Antibody variants against a Buchnera 2Fe-2S ferredoxin

The antibody Fv in this series covers a mixed surface on the 2Fe-2S ferredoxin of Buchnera aphidicola subsp. Acyrthosiphon pisum. A loop bearing tryptophan, glycine, leucine, glutamine and serine runs through the site, accompanied by helices that present aromatic rings and acidic side chains.

The target sequence is: MPKVLFLPHKILLPKSIECEAQTGETILTVALRNNIKLEHACEQSCACSTCHCIIKKGFFSLSGWSEKEDDILDKAWGLQSESRLSCQAVIGKSDIEVEIPLYNLNYTVEY

The starting antibody is: VH: QVQLVQSGAEVKKPGASVKVSCKASGYTFTRYAMHWVRQAPGQGLEWMGYIFPLRGRKKYAQNFQDRVTMTRDTSISTAYMELSRLRSDDTAVYYCARILTTSNHLPFAYWGQGTTVTVSS VL: DIVMSQSPSSLSASVGDRVTITCKSSQSLYFIMFNKNALAWYQQKPGKSPKLLIYWASTKASGVPDRFSGSGSGTDFTLTISSLQPEDFATYYCQQYLYGLTFGQGTKLEIK

Structure prediction before any mutation:
Amino acid sequence: MPKVLFLPHKILLPKSIECEAQTGETILTVALRNNIKLEHACEQSCACSTCHCIIKKGFFSLSGWSEKEDDILDKAWGLQSESRLSCQAVIGKSDIEVEIPLYNLNYTVEY
Amino acid sequence: QVQLVQSGAEVKKPGASVKVSCKASGYTFTRYAMHWVRQAPGQGLEWMGYIFPLRGRKKYAQNFQDRVTMTRDTSISTAYMELSRLRSDDTAVYYCARILTTSNHLPFAYWGQGTTVTVSS
Amino acid sequence: DIVMSQSPSSLSASVGDRVTITCKSSQSLYFIMFNKNALAWYQQKPGKSPKLLIYWASTKASGVPDRFSGSGSGTDFTLTISSLQPEDFATYYCQQYLYGLTFGQGTKLEIK
């Protein structure tokens, strides 16, 4: 079974957590069922960039991306080469490492 | 050492196309966006767009959207910018520039030497 | 879109002078997540490509002489050269990178 390593996040995840996943799940689904409160303001409809994540390992093992996902990612501050929307990225056969960017958080989060 | 080496000067007629290359070295080419910026004679800097080389994700400035194509060849660490249907006001120096970090929307730490494109009738 | 305005458009100064160049943005450049302002300064000498001097409004880029400093916050920013040298003859550009990427129109610095 593929494993998803969520890297430490200053607000959401003080230490990394390794989660078991199944091929066919989205990264967002795995995060949410493991109590990682990854932003998903558009309820997984691919209409906003709040579920932006960065794939540090295993990027090409994930499902292909669409032009719609790319257009939405262009609105994400801090976009990187391995950026995906966690609600659209479907887990394949390989283990992955996921970074949750600080820039996805609501501006009302202090400090 | 990060280096960006661009192709040589070009002279073109109105209506033609130009393709400028930018060969990168000294860093992992696929991890950083490559931006293109131009400067008309005596004018300021004008952003044209970027490409992320890993999978070719790109975004063009609105006023270039229908004429510019940005591509890359990851096997030779080279980015390309092609501008079609050239006009005399496309006469400029064209720069490739790499962002400071792997995150887009950060300033340009490394610049190519520039490629002069002259469009004259 | 965030509009960047520089002043003055040009100035002349002597070697050893203290020079200031200002840059104003149409919206605040403060990024609360980093507690920093998303503003960069570039130097461009005639016939050369731009060189990054300052980013995050006040952080000097590698290899930039100590006489260069950046300051300001929100919408008002200043580049200061504390003791002008002959090699500082150039055009200076500010750039915002909070929302999209826009440059100021430039300030040409001439040596008397």

Residues are numbered sequentially along each chain, without an antibody numbering scheme. At the start, heavy-chain CDR-H2 meets target Phe59, Phe60, Asp70 and Asp74, while CDR-H3 follows the target loop from Trp77 to Gln80. Light-chain CDR-L1 lies against target Trp77 and Tyr103. All structures and outcomes here are computed predictions, with nothing measured in a laboratory. Each design is built on and compared with the current lead, initially the starting antibody.

1. Heavy-chain His105Leu with light-chain Phe34Trp ranks worse, and the starting antibody remains the current lead. Both original side chains rest against target Trp77, and the phenylalanine also reaches target Tyr103. The variant cannot be placed reliably. A larger ring may crowd this region, but the two changes cannot be judged separately.

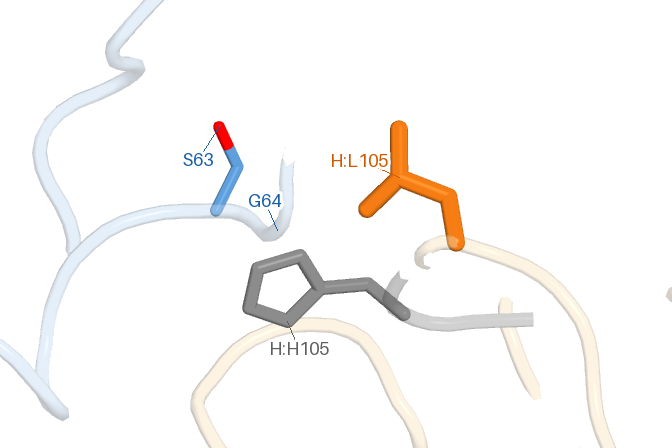
Heavy-chain His105Leu is shown near target Ser63 and Gly64, with the old binder overlaid on the new pose, the old side chain gray, the new one orange and target residues blue. Only one of the repeated predictions is pictured each time, with dashes for its possible hydrogen bonds; the text counts only contacts that most of the models share.

2. Heavy-chain Thr102Leu, light-chain Phe34Ile and light-chain Tyr99Lys together are expected to enhance affinity, and all are carried forward. In CDR-H3, leucine trades a hydrogen bond to target Gln80 for packing against that residue. The isoleucine preserves contact with target Trp77 and Tyr103, so an aromatic ring seems unnecessary there. Light-chain position 99 has no lasting target contact before or after. Better nonpolar fit is a plausible reason, though no single change can take the credit.

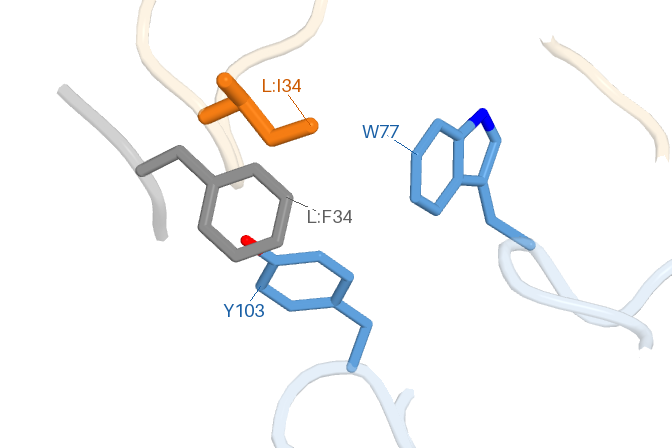
Light-chain Phe34Ile is shown with target Trp77 and Tyr103.

3. With heavy-chain Leu54Asp and Lys59Asp, predicted binding is much weaker. In the current lead, the leucine sits against target Phe59, Phe60 and Glu82, and the lysine forms a salt bridge with target Asp74. No dependable pose emerges for the variant. Aspartate probably suits neither place, since one would bring charge against aromatic rings and the other would face a fellow carboxylate.

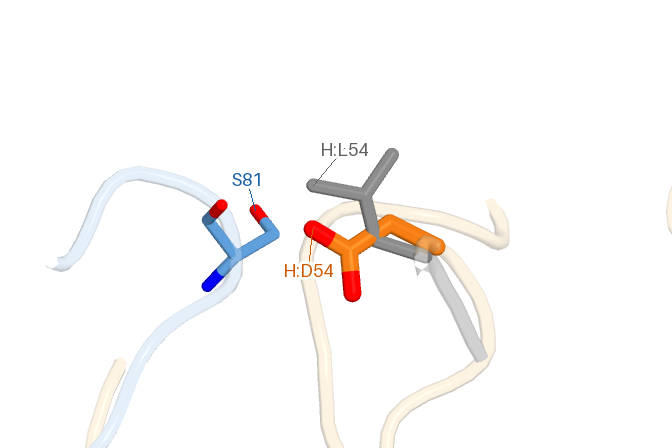
Heavy-chain Leu54Asp is shown with target Ser81, the old binder overlaid on the new pose.

4. Heavy-chain Arg55Trp plus light-chain Lys99Trp is strongly disfavored by the calculation. The arginine lies along target Phe59 and Trp65 while pairing its charge with target Asp70, whereas the lysine has no regular partner. Tryptophan can supply packing surface but no salt bridge. That may explain the loss, although the new pose is uncertain and the light-chain change could contribute.

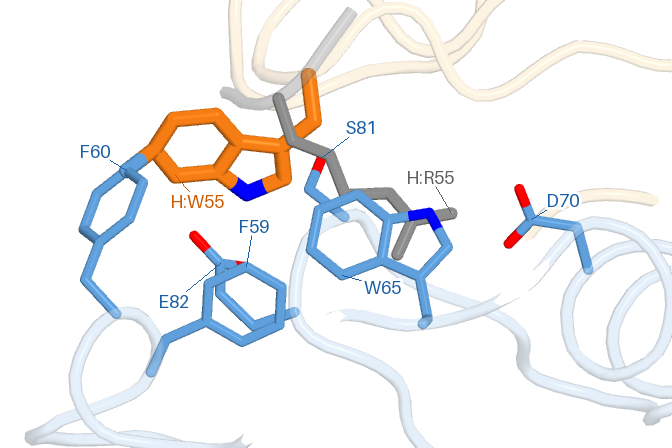
Heavy-chain Arg55Trp is shown among target Phe59, Phe60, Trp65, Asp70, Ser81 and Glu82.

5. For heavy-chain Leu54Ile alone, the predicted effect is negative. Isoleucine still touches target Phe59, Phe60 and Glu82, and also meets Ser81. Farther away, light-chain Ile34 loses target Tyr103, light-chain Trp56 loses target Trp77, and heavy-chain Arg55 approaches the like charge of target Arg84. Some new packing appears too, but branching closer to the backbone may unsettle the wider fit.

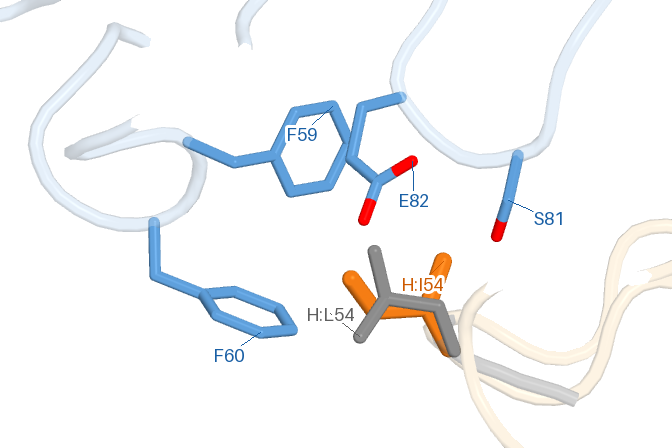
Heavy-chain Leu54Ile is shown with target Phe59, Phe60, Ser81 and Glu82.

6. Combining heavy-chain His105Val with light-chain Phe31Ser is expected to reduce affinity sharply. Both original rings contact target Trp77, and the model finds no convincing placement once they are replaced. The smaller side chains plausibly leave that tryptophan poorly covered, though the share due to each is unknown.

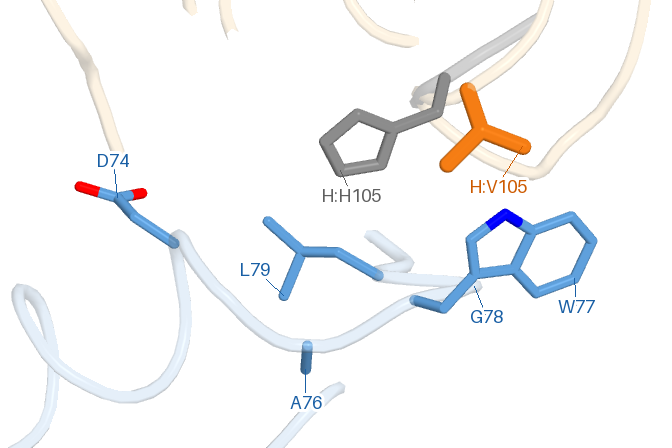
Heavy-chain His105Val is shown with target Asp74 and Ala76 through Leu79.

7. Heavy-chain His105Asn ranks about the same and is not retained. Asparagine stays against target Trp77 and adds a hydrogen bond to the backbone of target Gly78. Meanwhile, heavy-chain Arg57 loses interactions with target Asp70 and Asp74, which may offset the gain. The histidine ring itself appears dispensable.

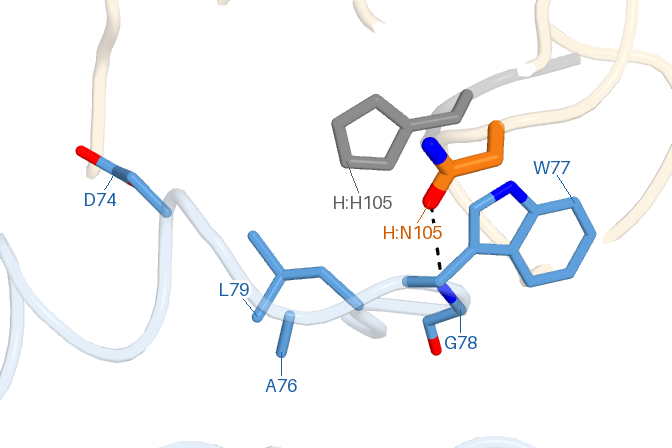
Heavy-chain His105Asn is shown with target Asp74 and Ala76 through Leu79.

8. Heavy-chain Arg31Lys is slightly favored by the calculation and joins the current lead. In CDR-H1, the arginine sits close to the positive charge of target Lys56, whereas the lysine forms a salt bridge with target Glu82. Both side chains are positive, so the small benefit probably comes from where the charge lands.

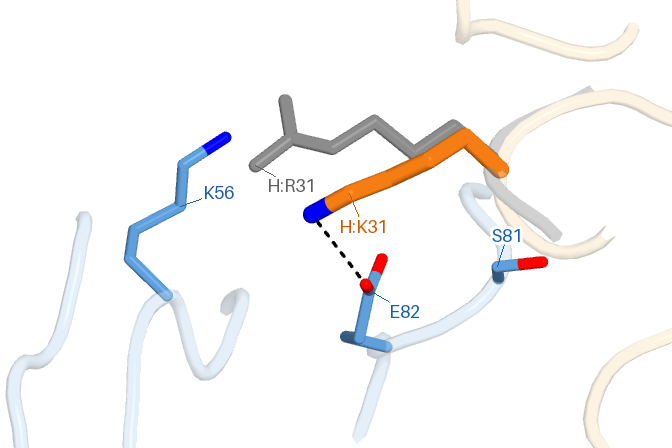
Heavy-chain Arg31Lys is shown with target Lys56, Ser81 and Glu82.

9. A design with heavy-chain Phe52Arg, heavy-chain His105Phe and light-chain Ile34Met ranks far worse. Beforehand, heavy-chain Phe52 covers target Leu79, Gln80 and Ser81, and the other two residues touch target Trp77. Replacing a ring at the interface with a charged, flexible side chain could be costly. With three changes and no trustworthy pose, however, the cause stays open.

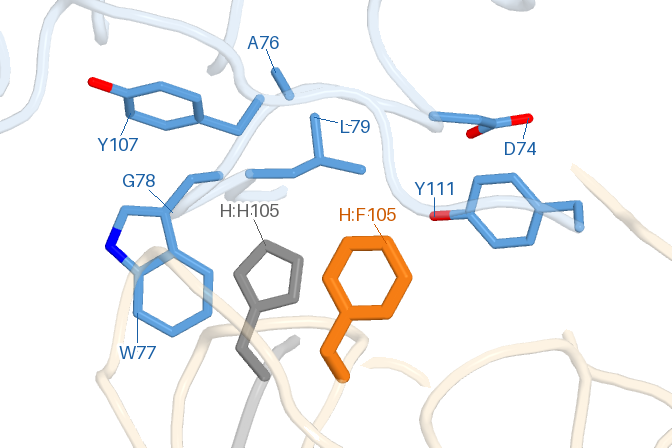
Heavy-chain His105Phe is shown with target Asp74, Ala76 through Leu79, Tyr107 and Tyr111.

10. Heavy-chain Arg57Asn, heavy-chain His105Thr and light-chain Ile32Ser leave predicted binding essentially unchanged, so none is kept. Asparagine touches target Asp70 but gives up the arginine's salt bridges to Asp70 and Asp74. Threonine maintains contact with target Trp77, and serine loses the isoleucine's contact with target Tyr111. Heavy-chain Trp47 and Tyr50 now meet that tyrosine, perhaps compensating.

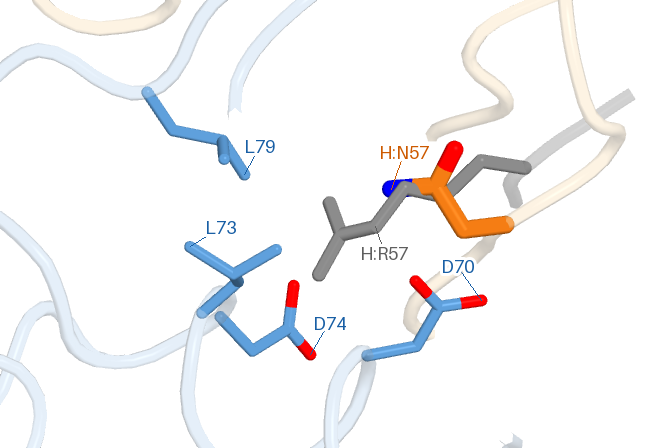
Heavy-chain Arg57Asn is shown with target Asp70, Leu73, Asp74 and Leu79.

11. With heavy-chain Ile99Asn, predicted binding is stronger, and this design becomes the current lead. Neither side chain at this CDR-H3 position consistently touches the target. Heavy-chain Asn104 gains packing against target Leu79, while some CDR-L1 contacts disappear. The contacts do not explain the result, and an effect on loop shape is only a possibility.

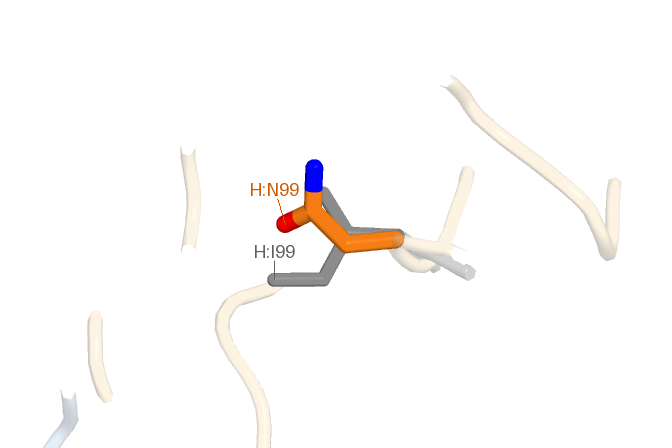
Heavy-chain Ile99Asn is shown with no target residue near enough to draw.

12. The predicted effect of light-chain Ala38Tyr is roughly neutral, and the alanine stays. Tyrosine reaches target Trp77 with a hydrogen bond where alanine has no stable contact. The pose shifts, however, and heavy-chain Arg57 loses its hydrogen bond to target Asp70 and its salt bridge to Asp74. The new bond seems to be paid for elsewhere.

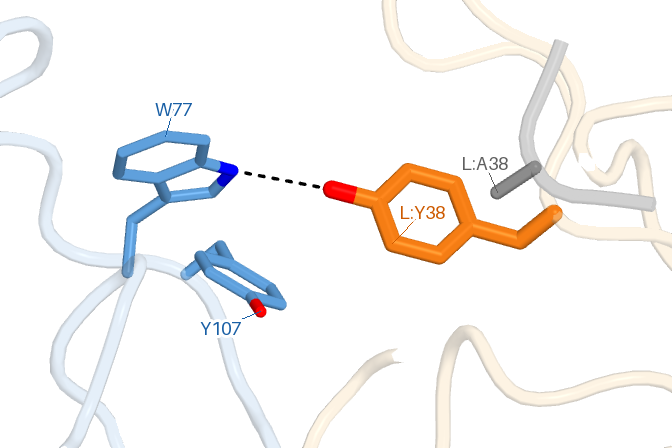
Light-chain Ala38Tyr is shown with target Trp77 and Tyr107.

13. Heavy-chain Leu102Glu with light-chain Met33Pro and Leu101Phe ranks about level with the current lead and is set aside. Glutamate keeps the packing against target Gln80 and adds a salt bridge to target Lys56. Proline holds target Tyr103 while exchanging Tyr107 for Leu105, and phenylalanine reaches target Tyr111. The cost of stripping water from charges, or the lost packing between heavy-chain Asn104 and target Leu79, may cancel these additions.

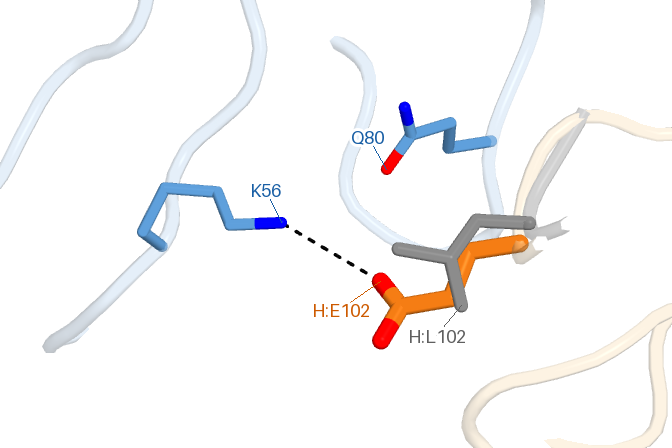
Heavy-chain Leu102Glu is shown with target Lys56 and Gln80.

14. Heavy-chain Tyr50His is neither favored nor disfavored by the calculation, so the tyrosine remains. In the current lead it only grazes target Asp74 and Leu79, and histidine makes no persistent contact. This CDR-H2 position apparently has little direct interaction to lose.

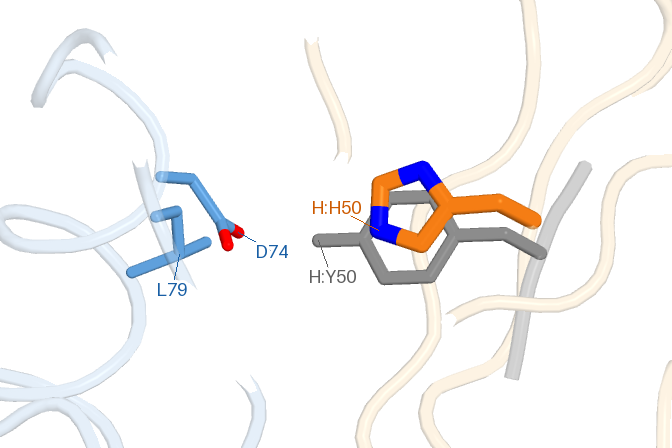
Heavy-chain Tyr50His is shown with target Asp74 and Leu79.

15. On its own, light-chain Met33Pro is expected to leave affinity about the same and is not adopted. Methionine lies against target Tyr103 and Tyr107, and proline against target Tyr103 and Leu105. This part of the target seems to accept either a flexible or a rigid nonpolar partner.

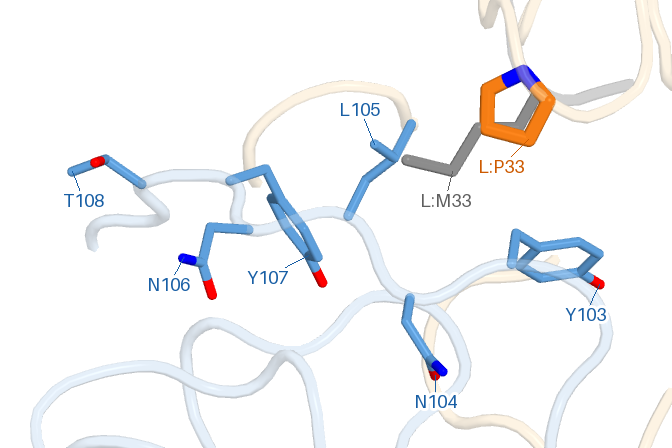
Light-chain Met33Pro is shown beside the target stretch from Tyr103 to Thr108.

16. Pairing heavy-chain Arg57Leu with light-chain Met33Pro makes no clear difference to the ranking, and the current lead stands. Leucine replaces the arginine's salt bridges to target Asp70 and Asp74 with packing against Asp70, Leu73 and Leu79. Here proline keeps the methionine's partners, target Tyr103 and Tyr107. Since the proline alone is neutral, nonpolar contact can probably substitute for charge pairing at heavy-chain position 57.

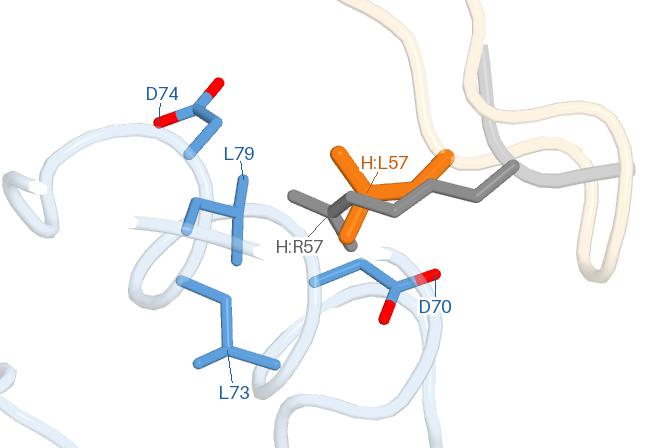
Heavy-chain Arg57Leu is shown with target Asp70, Leu73, Asp74 and Leu79.

17. For heavy-chain Lys59His with His105Met, the predicted effect is slightly positive, and both enter the current lead. The new histidine only brushes target Asp74, giving up the lysine's salt bridge. Methionine lies across target Trp77 and Gly78, replacing a hydrogen bond to the glycine backbone with packing. Heavy-chain Asn104 also gains a hydrogen bond to the backbone of target Leu79. A closer fit along this loop may outweigh the lost charge pair, but neither change is tested alone.

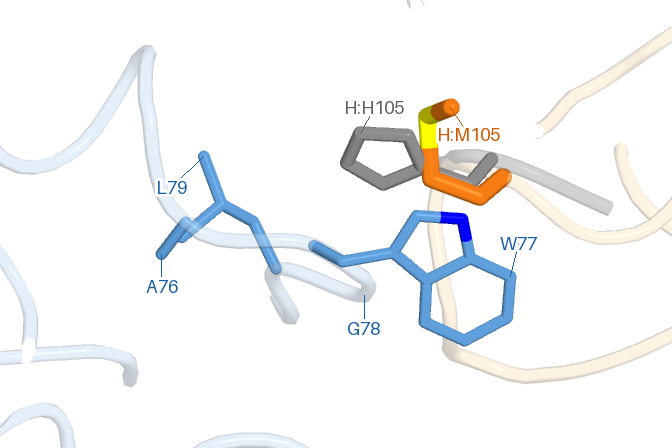
Heavy-chain His105Met is shown with target Ala76, Trp77, Gly78 and Leu79.

18. Heavy-chain Phe52Gln is expected to reduce affinity, and the phenylalanine stays. Its ring spans target Leu79, Gln80 and Ser81, whereas glutamine reaches only the serine. Heavy-chain Thr30 and Lys31 also lose their backbone hydrogen bonds to target Ser81, and heavy-chain Leu54 parts from target Phe60. The ring probably both covers the loop and helps seat its neighbors.

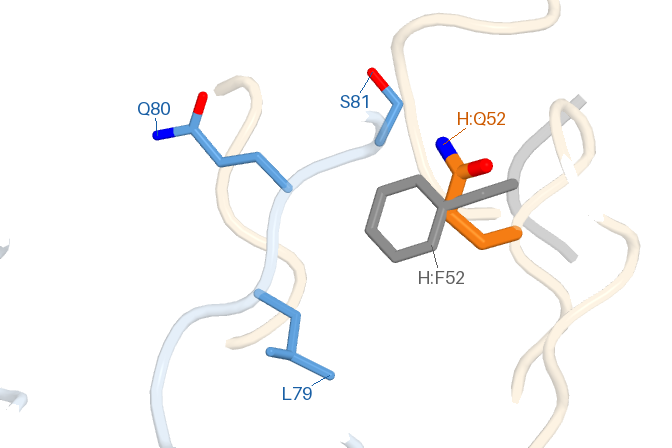
Heavy-chain Phe52Gln is shown with target Leu79, Gln80 and Ser81.

The best-ranked antibody overall is design 17: VH: QVQLVQSGAEVKKPGASVKVSCKASGYTFTKYAMHWVRQAPGQGLEWMGYIFPLRGRKHYAQNFQDRVTMTRDTSISTAYMELSRLRSDDTAVYYCARNLTLSNMLPFAYWGQGTTVTVSS VL: DIVMSQSPSSLSASVGDRVTITCKSSQSLYFIMINKNALAWYQQKPGKSPKLLIYWASTKASGVPDRFSGSGSGTDFTLTISSLQPEDFATYYCQQYLKGLTFGQGTKLEIK

It carries heavy-chain Arg31Lys, Lys59His, Ile99Asn, Thr102Leu and His105Met, with light-chain Phe34Ile and Tyr99Lys. It ranks far better than the start, and its interface is predicted with moderate confidence.

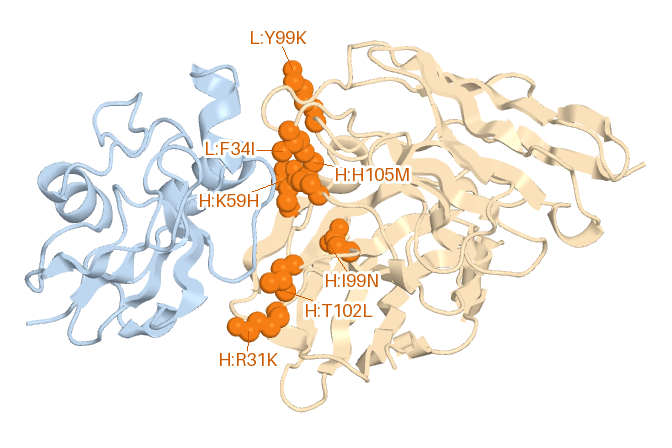
The final complex is shown with the target pale blue, the binder pale orange and side chains that differ from the start as orange spheres.

Against this target, the predictions favor a CDR-H2 that keeps heavy-chain Phe52 over target Leu79 to Ser81, and heavy-chain Leu54 against target Phe59 and Phe60. Single changes support both choices, and even isoleucine is a poorer substitute for the leucine. Heavy-chain Arg55, which combines packing with a salt bridge to target Asp70, also looks worth keeping, though that evidence comes from a paired change. In CDR-H1, heavy-chain Lys31 near target Glu82 offers a small predicted advantage.

The favored designs also surround target Trp77 and Tyr103 with nonpolar surface, supplied in the best one by heavy-chain Met105 and Leu106 and light-chain Phe31, Ile34, Trp56 and Tyr97. Heavy-chain Leu102 rests against target Gln80, heavy-chain Asn104 hydrogen-bonds to the backbone of target Leu79, and heavy-chain Asn99 is preferred without a steady contact. There is more freedom at heavy-chain positions 50 and 57 and light-chain position 33, and heavy-chain position 105 also tolerates asparagine or threonine.

The calculations disfavor designs that put acidic residues at heavy-chain positions 54 and 59 together, replace the ring at heavy-chain position 52 with a polar side chain, or shrink heavy-chain residue 105 and light-chain residue 31 at once. An added hydrogen bond or salt bridge often brings no predicted gain, so each is best judged alongside what the rest of the interface gives up.